# Substitutions in a nanobody directed at a DsrE family protein

The nanobody covers a patch of β-strands on its target, a DsrE family protein, together with the neighbouring loops and parts of the flanking helices. Nonpolar side chains on this surface are interspersed with charged ones, mostly acidic.

Target sequence: METKILLHVDQLDRIGEMTSNLTNLLNYRANHPDDHLAVIVVLNGDAIMATLTPSFREQVATFLQAPDVAFHACHNSLNSHGINPNQLQSGVEVVEAGVVDLAIQQDRGFRYIKP

Starting nanobody sequence: QVQLVESGGGLVQPGGSLRLSCAASGSTYGLYRMGWYRQAPGKQRELVAHISRQGNANYADSVKGRFTISRDNAKNTVYLQMNSLKPEDTAVYYCNEILFPNGNVALTNDRFNDSWGQGTQVTVSS

All structures and outcomes here are computed, and none is measured. Residues are numbered sequentially along each chain, not by an antibody scheme. Each mutant is made from the running best, initially the starting nanobody, and all substitutions are in the binder.

## Gln54→Asn + Asn102→Gly

Gln54 in CDR2 rests on target Val94, and Asn102 in CDR3 hydrogen-bonds to the backbone of target Leu64. This mutant is predicted to perform on a par with the running best and is not kept. Asn54 has no stable contact, and Gly102 only grazes the target. The pose shifts and binder Asn109 gains a hydrogen bond to target Asp68, which may help offset the losses.

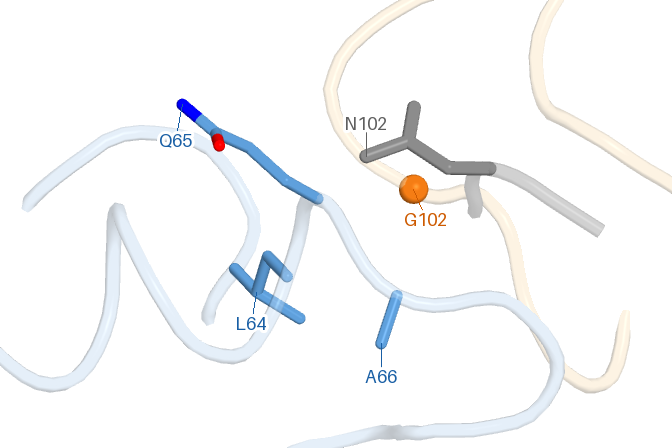
Asn102→Gly near target Leu64, Gln65 and Ala66, with the old side chain gray, the new residue orange and target residues blue. The close-ups each come from a single predicted structure, whose polar contacts are dashed; the text follows the consensus of the predictions, so the two can differ.

## Gly103→Leu + Phe112→Leu

In CDR3, Gly103 brushes target Pro67, while Phe112 lies against target Lys4, Ala38 and Phe110. The pair produces tighter predicted binding and is carried forward. Leu103 reaches target Ser90, whereas Leu112 touches its surroundings only lightly. The added contact or a less flexible loop may explain the gain, but neither substitution is tested alone.

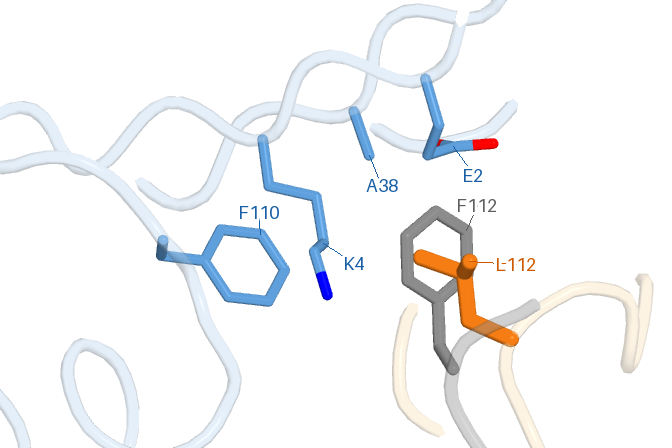
Phe112→Leu near target Glu2, Lys4, Ala38 and Phe110.

## Gln54→Tyr + Phe100→Asn

Gln54 contacts target Val94, and Phe100 in CDR3 covers a largely nonpolar patch of target Ala38, Ile40, Asp68, Val69, Ala70 and Phe110. Predicted recognition of the target is poorer than in the running best. Tyr54 stays on Val94, but Asn100 turns to hydrogen-bond with the target backbone as the pose shifts. Binder Leu99 takes over part of the patch, apparently an inadequate replacement for the ring.

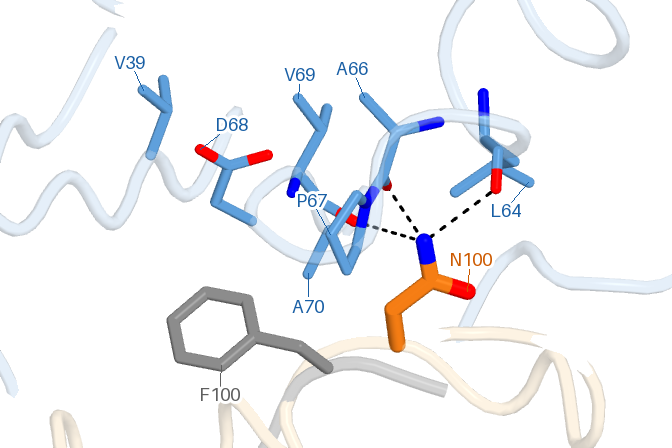
Phe100→Asn near target Leu64, Ala66, Pro67 and Val69.

## Leu103→Ala + Leu112→Phe

Leu103 rests on target Ser90, and Leu112 skims target Glu2, Lys4, Ala38 and Phe110. The mutant shows essentially unchanged computed binding, so both leucines stay. Ala103 gives up Ser90, while Phe112 regains its original packing. These effects may cancel, and leucine does not appear essential at position 112.

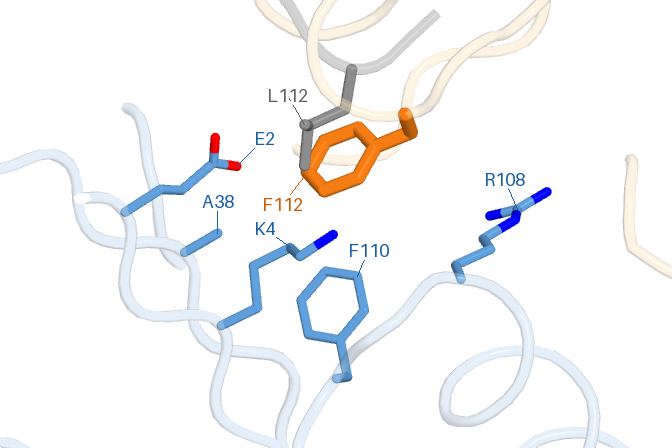
Leu112→Phe near target Lys4, Ala38 and Phe110, with the old binder superposed on the new pose.

## Tyr29→Lys + Arg111→Gly

Tyr29 in CDR1 lies on target Val100 and Ile104; Arg111 in CDR3 forms salt bridges with target Glu2 and Asp68 and leans on target His36. So edited, the nanobody is expected to bind less strongly. Lys29 scarcely reaches Ile104, and Gly111 makes no lasting contact. Lost nonpolar packing and lost charge pairing could both contribute.

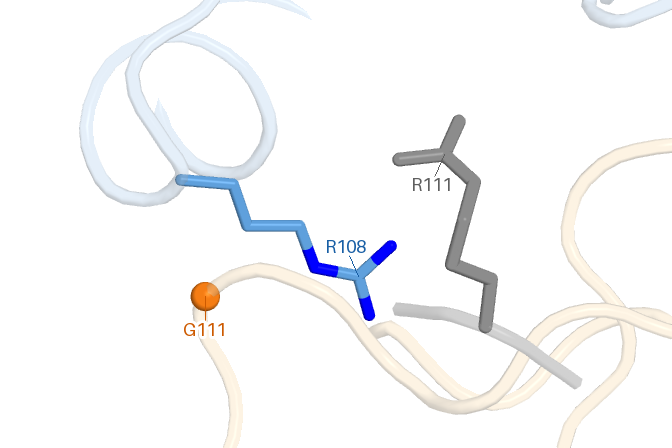
Arg111→Gly with target Arg108, the old binder superposed on the new pose.

## Thr28→Ile + Val105→Phe

Neither Thr28 in CDR1 nor Val105 in CDR3 touches the target consistently. When these substitutions enter the running best, predicted binding improves, and both are carried forward. The new side chains also lack stable contacts, so the gain has no direct explanation. Elsewhere, binder Asn102 adds a hydrogen bond to the backbone of target Ala66, and binder Leu112 settles against target Lys4.

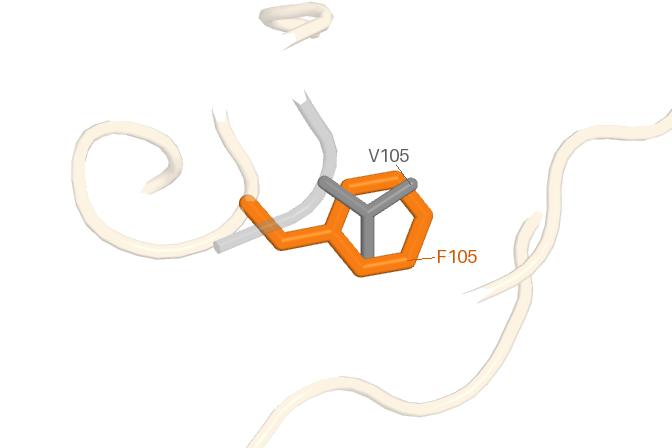
Val105→Phe, with no target residue near enough to be drawn.

## Arg53→Lys + Leu107→Phe

Arg53 in CDR2 grazes target Glu93, and Leu107 in CDR3 grazes target Gln65 and Pro67. This form is predicted to perform worse than the running best. Lys53 makes a backbone hydrogen bond with Glu93, and Phe107 meets target Glu2 and His36. However, binder Tyr32 loses its hold on target His72 and Asp101, which may outweigh these additions.

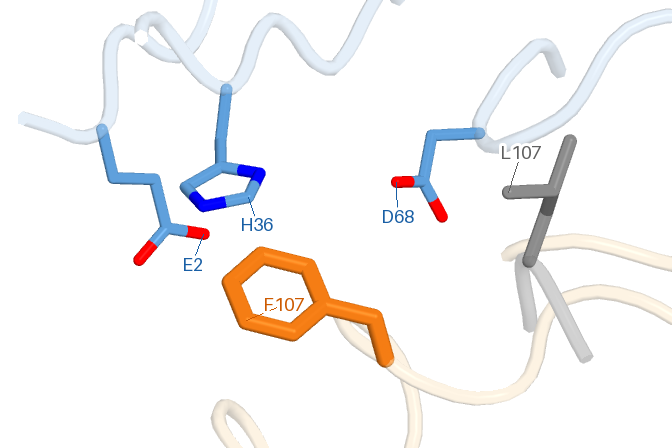
Leu107→Phe near target Glu2, His36 and Asp68, with the old binder superposed on the new pose.

## Gly30→His + Arg111→Tyr

Gly30 in CDR1 lightly touches target Ile104 and Arg108, while Arg111 pairs with target Glu2 and Asp68. The result is weaker modelled binding. His30 finds no stable partner. Tyr111 packs against and hydrogen-bonds to Asp68, but a neutral phenol cannot form salt bridges, a likely cost beside these carboxylates.

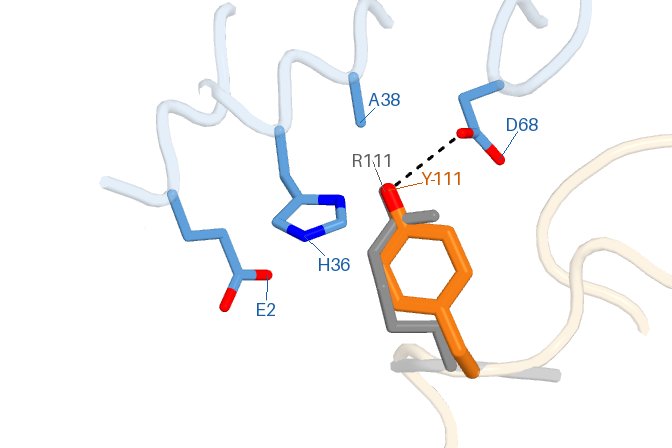
Arg111→Tyr near target Glu2, His36, Ala38 and Asp68.

## Tyr29→Gln + Leu112→Lys

Tyr29 lies across target Glu96, Val100 and Ile104, and Leu112 against target Glu2 and Lys4. Computed recognition is poorer than in the running best. Gln29 only brushes Ile104, and Lys112 disengages. Both polar replacements surrender packing, and Lys112 may also be repelled by target Lys4.

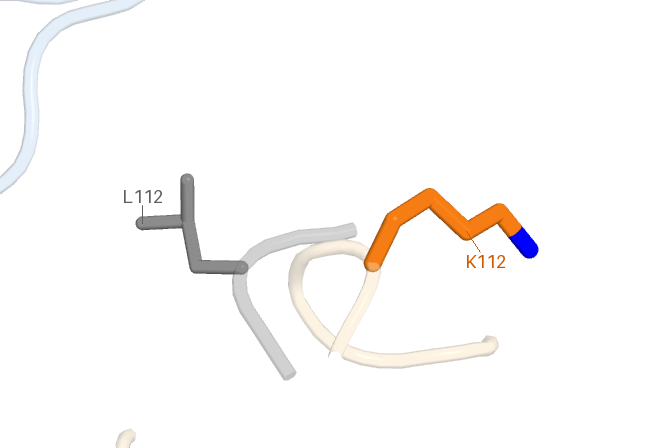
Leu112→Lys, with the old binder superposed on the new pose and no target residue near enough to be drawn.

## Tyr32→Lys + Asn56→Tyr

Tyr32 in CDR1 contacts target His72, Glu93 and Val95 and hydrogen-bonds to target Asp101; Asn56 in CDR2 has no stable partner. The mutant shows reduced predicted binding. Tyr56 reaches target Ser90, but Lys32 sits close to target Arg108. Repulsion between like charges probably compounds the loss of the ring and its hydroxyl.

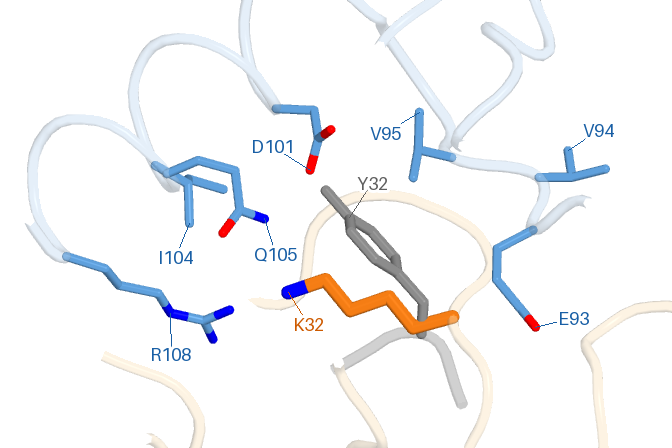
Tyr32→Lys near target Glu93, Val95, Asp101 and Arg108.

## Phe100→Tyr + Asn102→Asp

Phe100 occupies its nonpolar patch, and Asn102 hydrogen-bonds to the backbone of target Leu64 and Ala66. With these substitutions, the nanobody is expected to bind far less strongly. Tyr100 loses target Ile40, Ala70 and Phe110, and Asp102 detaches. The added hydroxyl may be hard to bury, and aspartate, unlike asparagine, has no side-chain donor for backbone carbonyls.

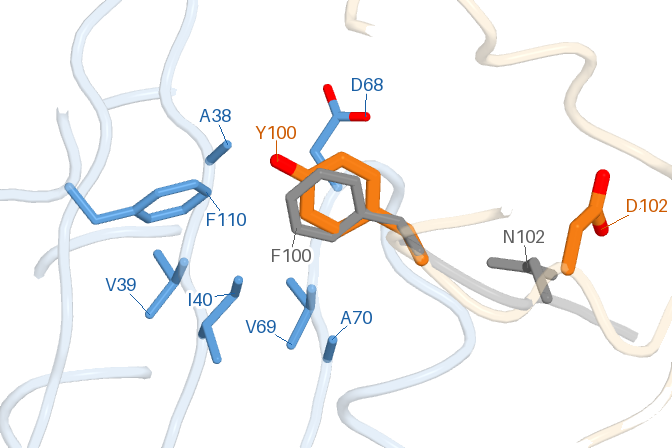
Phe100→Tyr + Asn102→Asp with target Ala38, Ile40, Asp68, Val69, Ala70 and Phe110.

## Tyr32→Leu + Phe100→His

Tyr32 hydrogen-bonds to target Asp101, and Phe100 covers the patch around target Ala38 and Ala70. Introducing this pair greatly weakens predicted binding. Leu32 retains target His72 and Val95 but lacks the hydrogen bond. In a shifted pose, His100 bonds to the backbone of target Ala66 and Val69, much as Asn100 does, suggesting that polar side chains are poorly held on the patch.

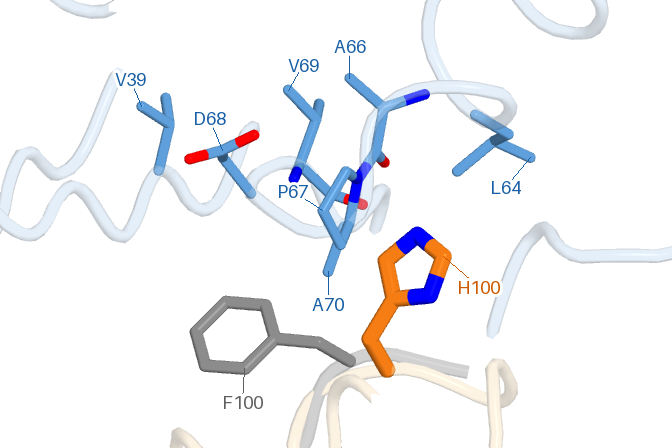
Phe100→His near target Leu64, Ala66, Pro67 and Val69.

## Tyr29→Arg + Phe100→Tyr

Tyr29 rests on target Glu96, Val100 and Ile104, and Phe100 on its nonpolar patch. This form is predicted to perform far worse than the running best. Arg29 keeps only Ile104, and Tyr100 again loses target Ile40 and Ala70. Binder Asn102, although unchanged, loses its hydrogen bonds, so the hydroxyl may disturb the adjoining loop.

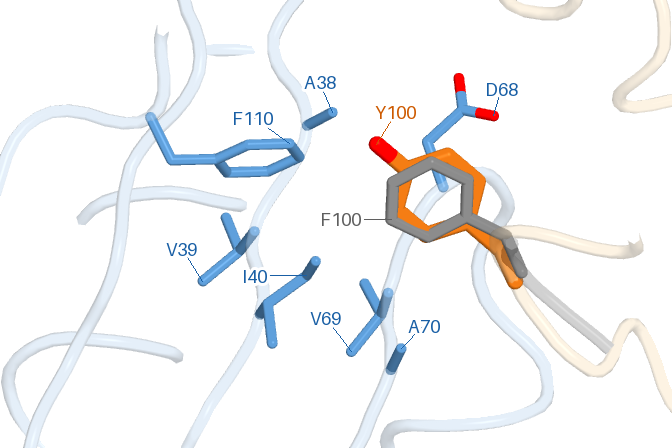
Phe100→Tyr near target Ala38, Ile40, Asp68, Val69, Ala70 and Phe110.

## Tyr29→Leu + Tyr32→Lys

Together, these CDR1 tyrosines cover a surface that includes target Val95, Val100, Asp101 and Ile104. Replacing them produces weaker computed binding. Leu29 has no lasting contact, and Lys32 merely skims target Val94 and Val95. The pose shifts and binder Glu97 loses its salt bridge to target Arg108, suggesting that the rings help orient the nanobody.

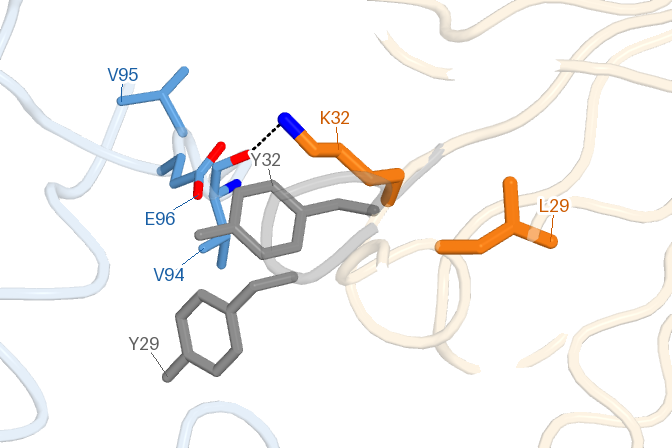
Tyr29→Leu + Tyr32→Lys near target Val94, Val95 and Glu96, with the old binder superposed on the new pose.

## Arg53→Asp + Asn102→Asp

Arg53 brushes target Glu93, and Asn102 bonds to the backbone of target Leu64 and Ala66. Predicted recognition is far poorer than in the running best. Asp53 only grazes target Val94, and Asp102 again detaches. Because the earlier Gly102 mutant is tolerated, added negative charge near an acidic surface seems a likelier cause than lost hydrogen bonds alone.

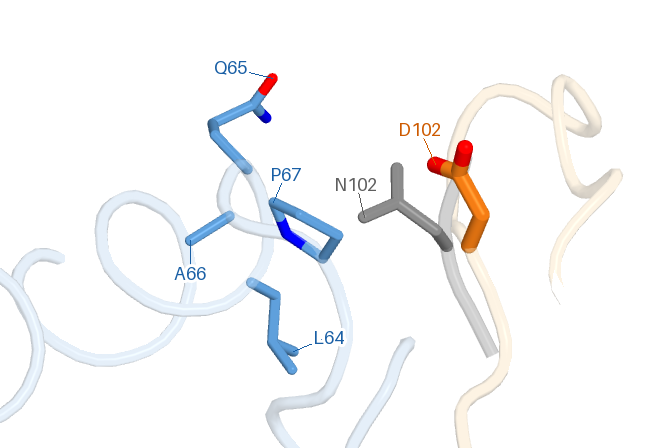
Asn102→Asp near target Leu64, Gln65, Ala66 and Pro67.

## Phe100→Tyr + Leu107→Gly

Phe100 sits on its nonpolar patch, while Leu107 lightly touches target Gln65 and Pro67. The mutant shows greatly reduced modelled binding. Gly107 has no stable contact, Tyr100 loses target Ile40, Ala70 and Phe110, and binder Asn102 loses its hydrogen bonds. The recurrence with different partner substitutions points to Tyr100, although it is never tested alone.

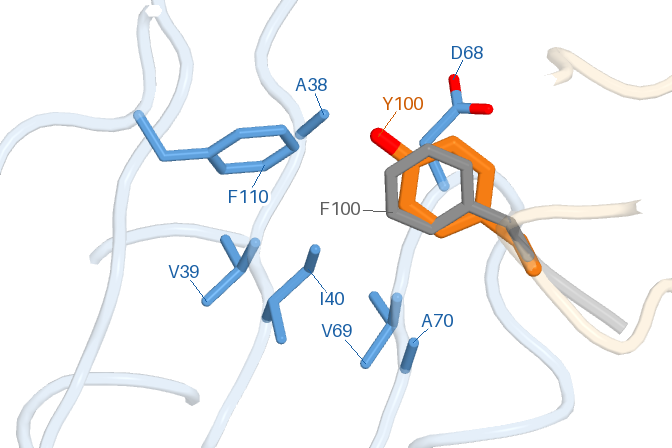
Phe100→Tyr beside target Ala38, Ile40, Asp68, Val69, Ala70 and Phe110.

## Gln54→Tyr + Phe100→Trp

Gln54 lies on target Val94, and Phe100 on the patch around target Ala38 and Ala70. So edited, the nanobody is expected to bind far less strongly. Yet Trp100 keeps all the partners of phenylalanine, and Tyr54 adds a hydrogen bond to target His75, so their contacts do not explain the drop. Binder Asn102 loses target Ala66 and binder Arg111 loses target His36, perhaps reflecting strain from the larger rings.

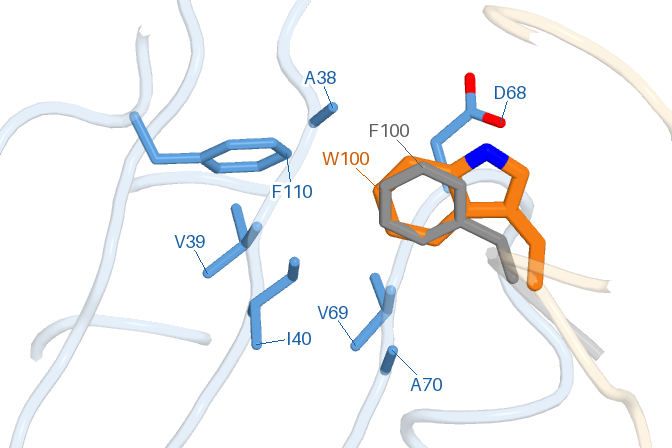
Phe100→Trp near target Ala38, Ile40, Asp68, Val69, Ala70 and Phe110.

## Arg53→Ser + Ala106→Asn

Arg53 makes glancing contact with target Glu93, and Ala106 in CDR3 has no stable partner. When this pair enters the running best, predicted binding improves, and both substitutions are kept. Ser53 hydrogen-bonds to the backbone of target Val94, while Asn106 remains unengaged. Binder Pro101 gains target Ala70 and Gly91, and binder Leu103 regains target Ser90, although binder Tyr29, Tyr32 and Phe100 each lose some packing. A small neutral residue at position 53 may allow a closer approach, but an indirect effect of Asn106 is not excluded.

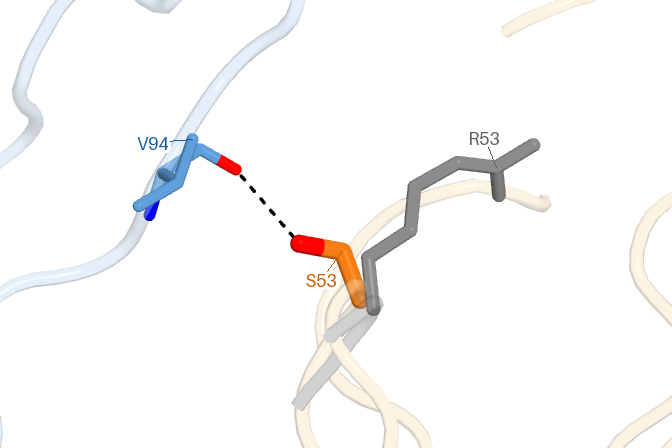
Arg53→Ser beside target Val94.

## Thr28→Ile + Arg53→Ser + Gly103→Leu + Val105→Phe + Ala106→Asn + Phe112→Leu

The best design overall combines these substitutions. It is predicted to bind far better than the starting nanobody, and its interface is modelled with confidence.

Final sequence: QVQLVESGGGLVQPGGSLRLSCAASGSIYGLYRMGWYRQAPGKQRELVAHISSQGNANYADSVKGRFTISRDNAKNTVYLQMNSLKPEDTAVYYCNEILFPNLNFNLTNDRLNDSWGQGTQVTVSS

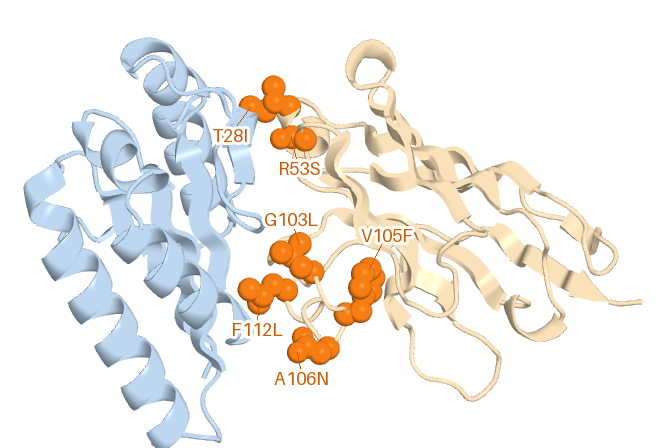
The final complex, with the target pale blue, the binder pale orange and side chains that differ from the start as orange spheres.

Because substitutions come in pairs, preferences at single positions are inferred. The predictions most clearly favor phenylalanine at binder position 100, on the patch around target Ala38, Val69, Ala70 and Phe110. They also favor binder Tyr29 against target Ile104, and binder Tyr32, which rests on target Val95 and hydrogen-bonds to target Asp101. Complementary charges accompany these rings: binder Arg111 pairs with target Glu2 and Asp68, while binder Arg33 and Glu97, never varied, pair with target Glu93 and Arg108, respectively.

Elsewhere in the binder, the predictions support serine at 53 and leucine at 103, and accept leucine or phenylalanine at 112. They disfavor polar or larger side chains at 100, even tyrosine, along with loss of the CDR1 rings, loss of the positive charge at 111, and aspartate at 102. Aspartate at 53 and lysine at 112 also appear unfavorable, on thinner evidence.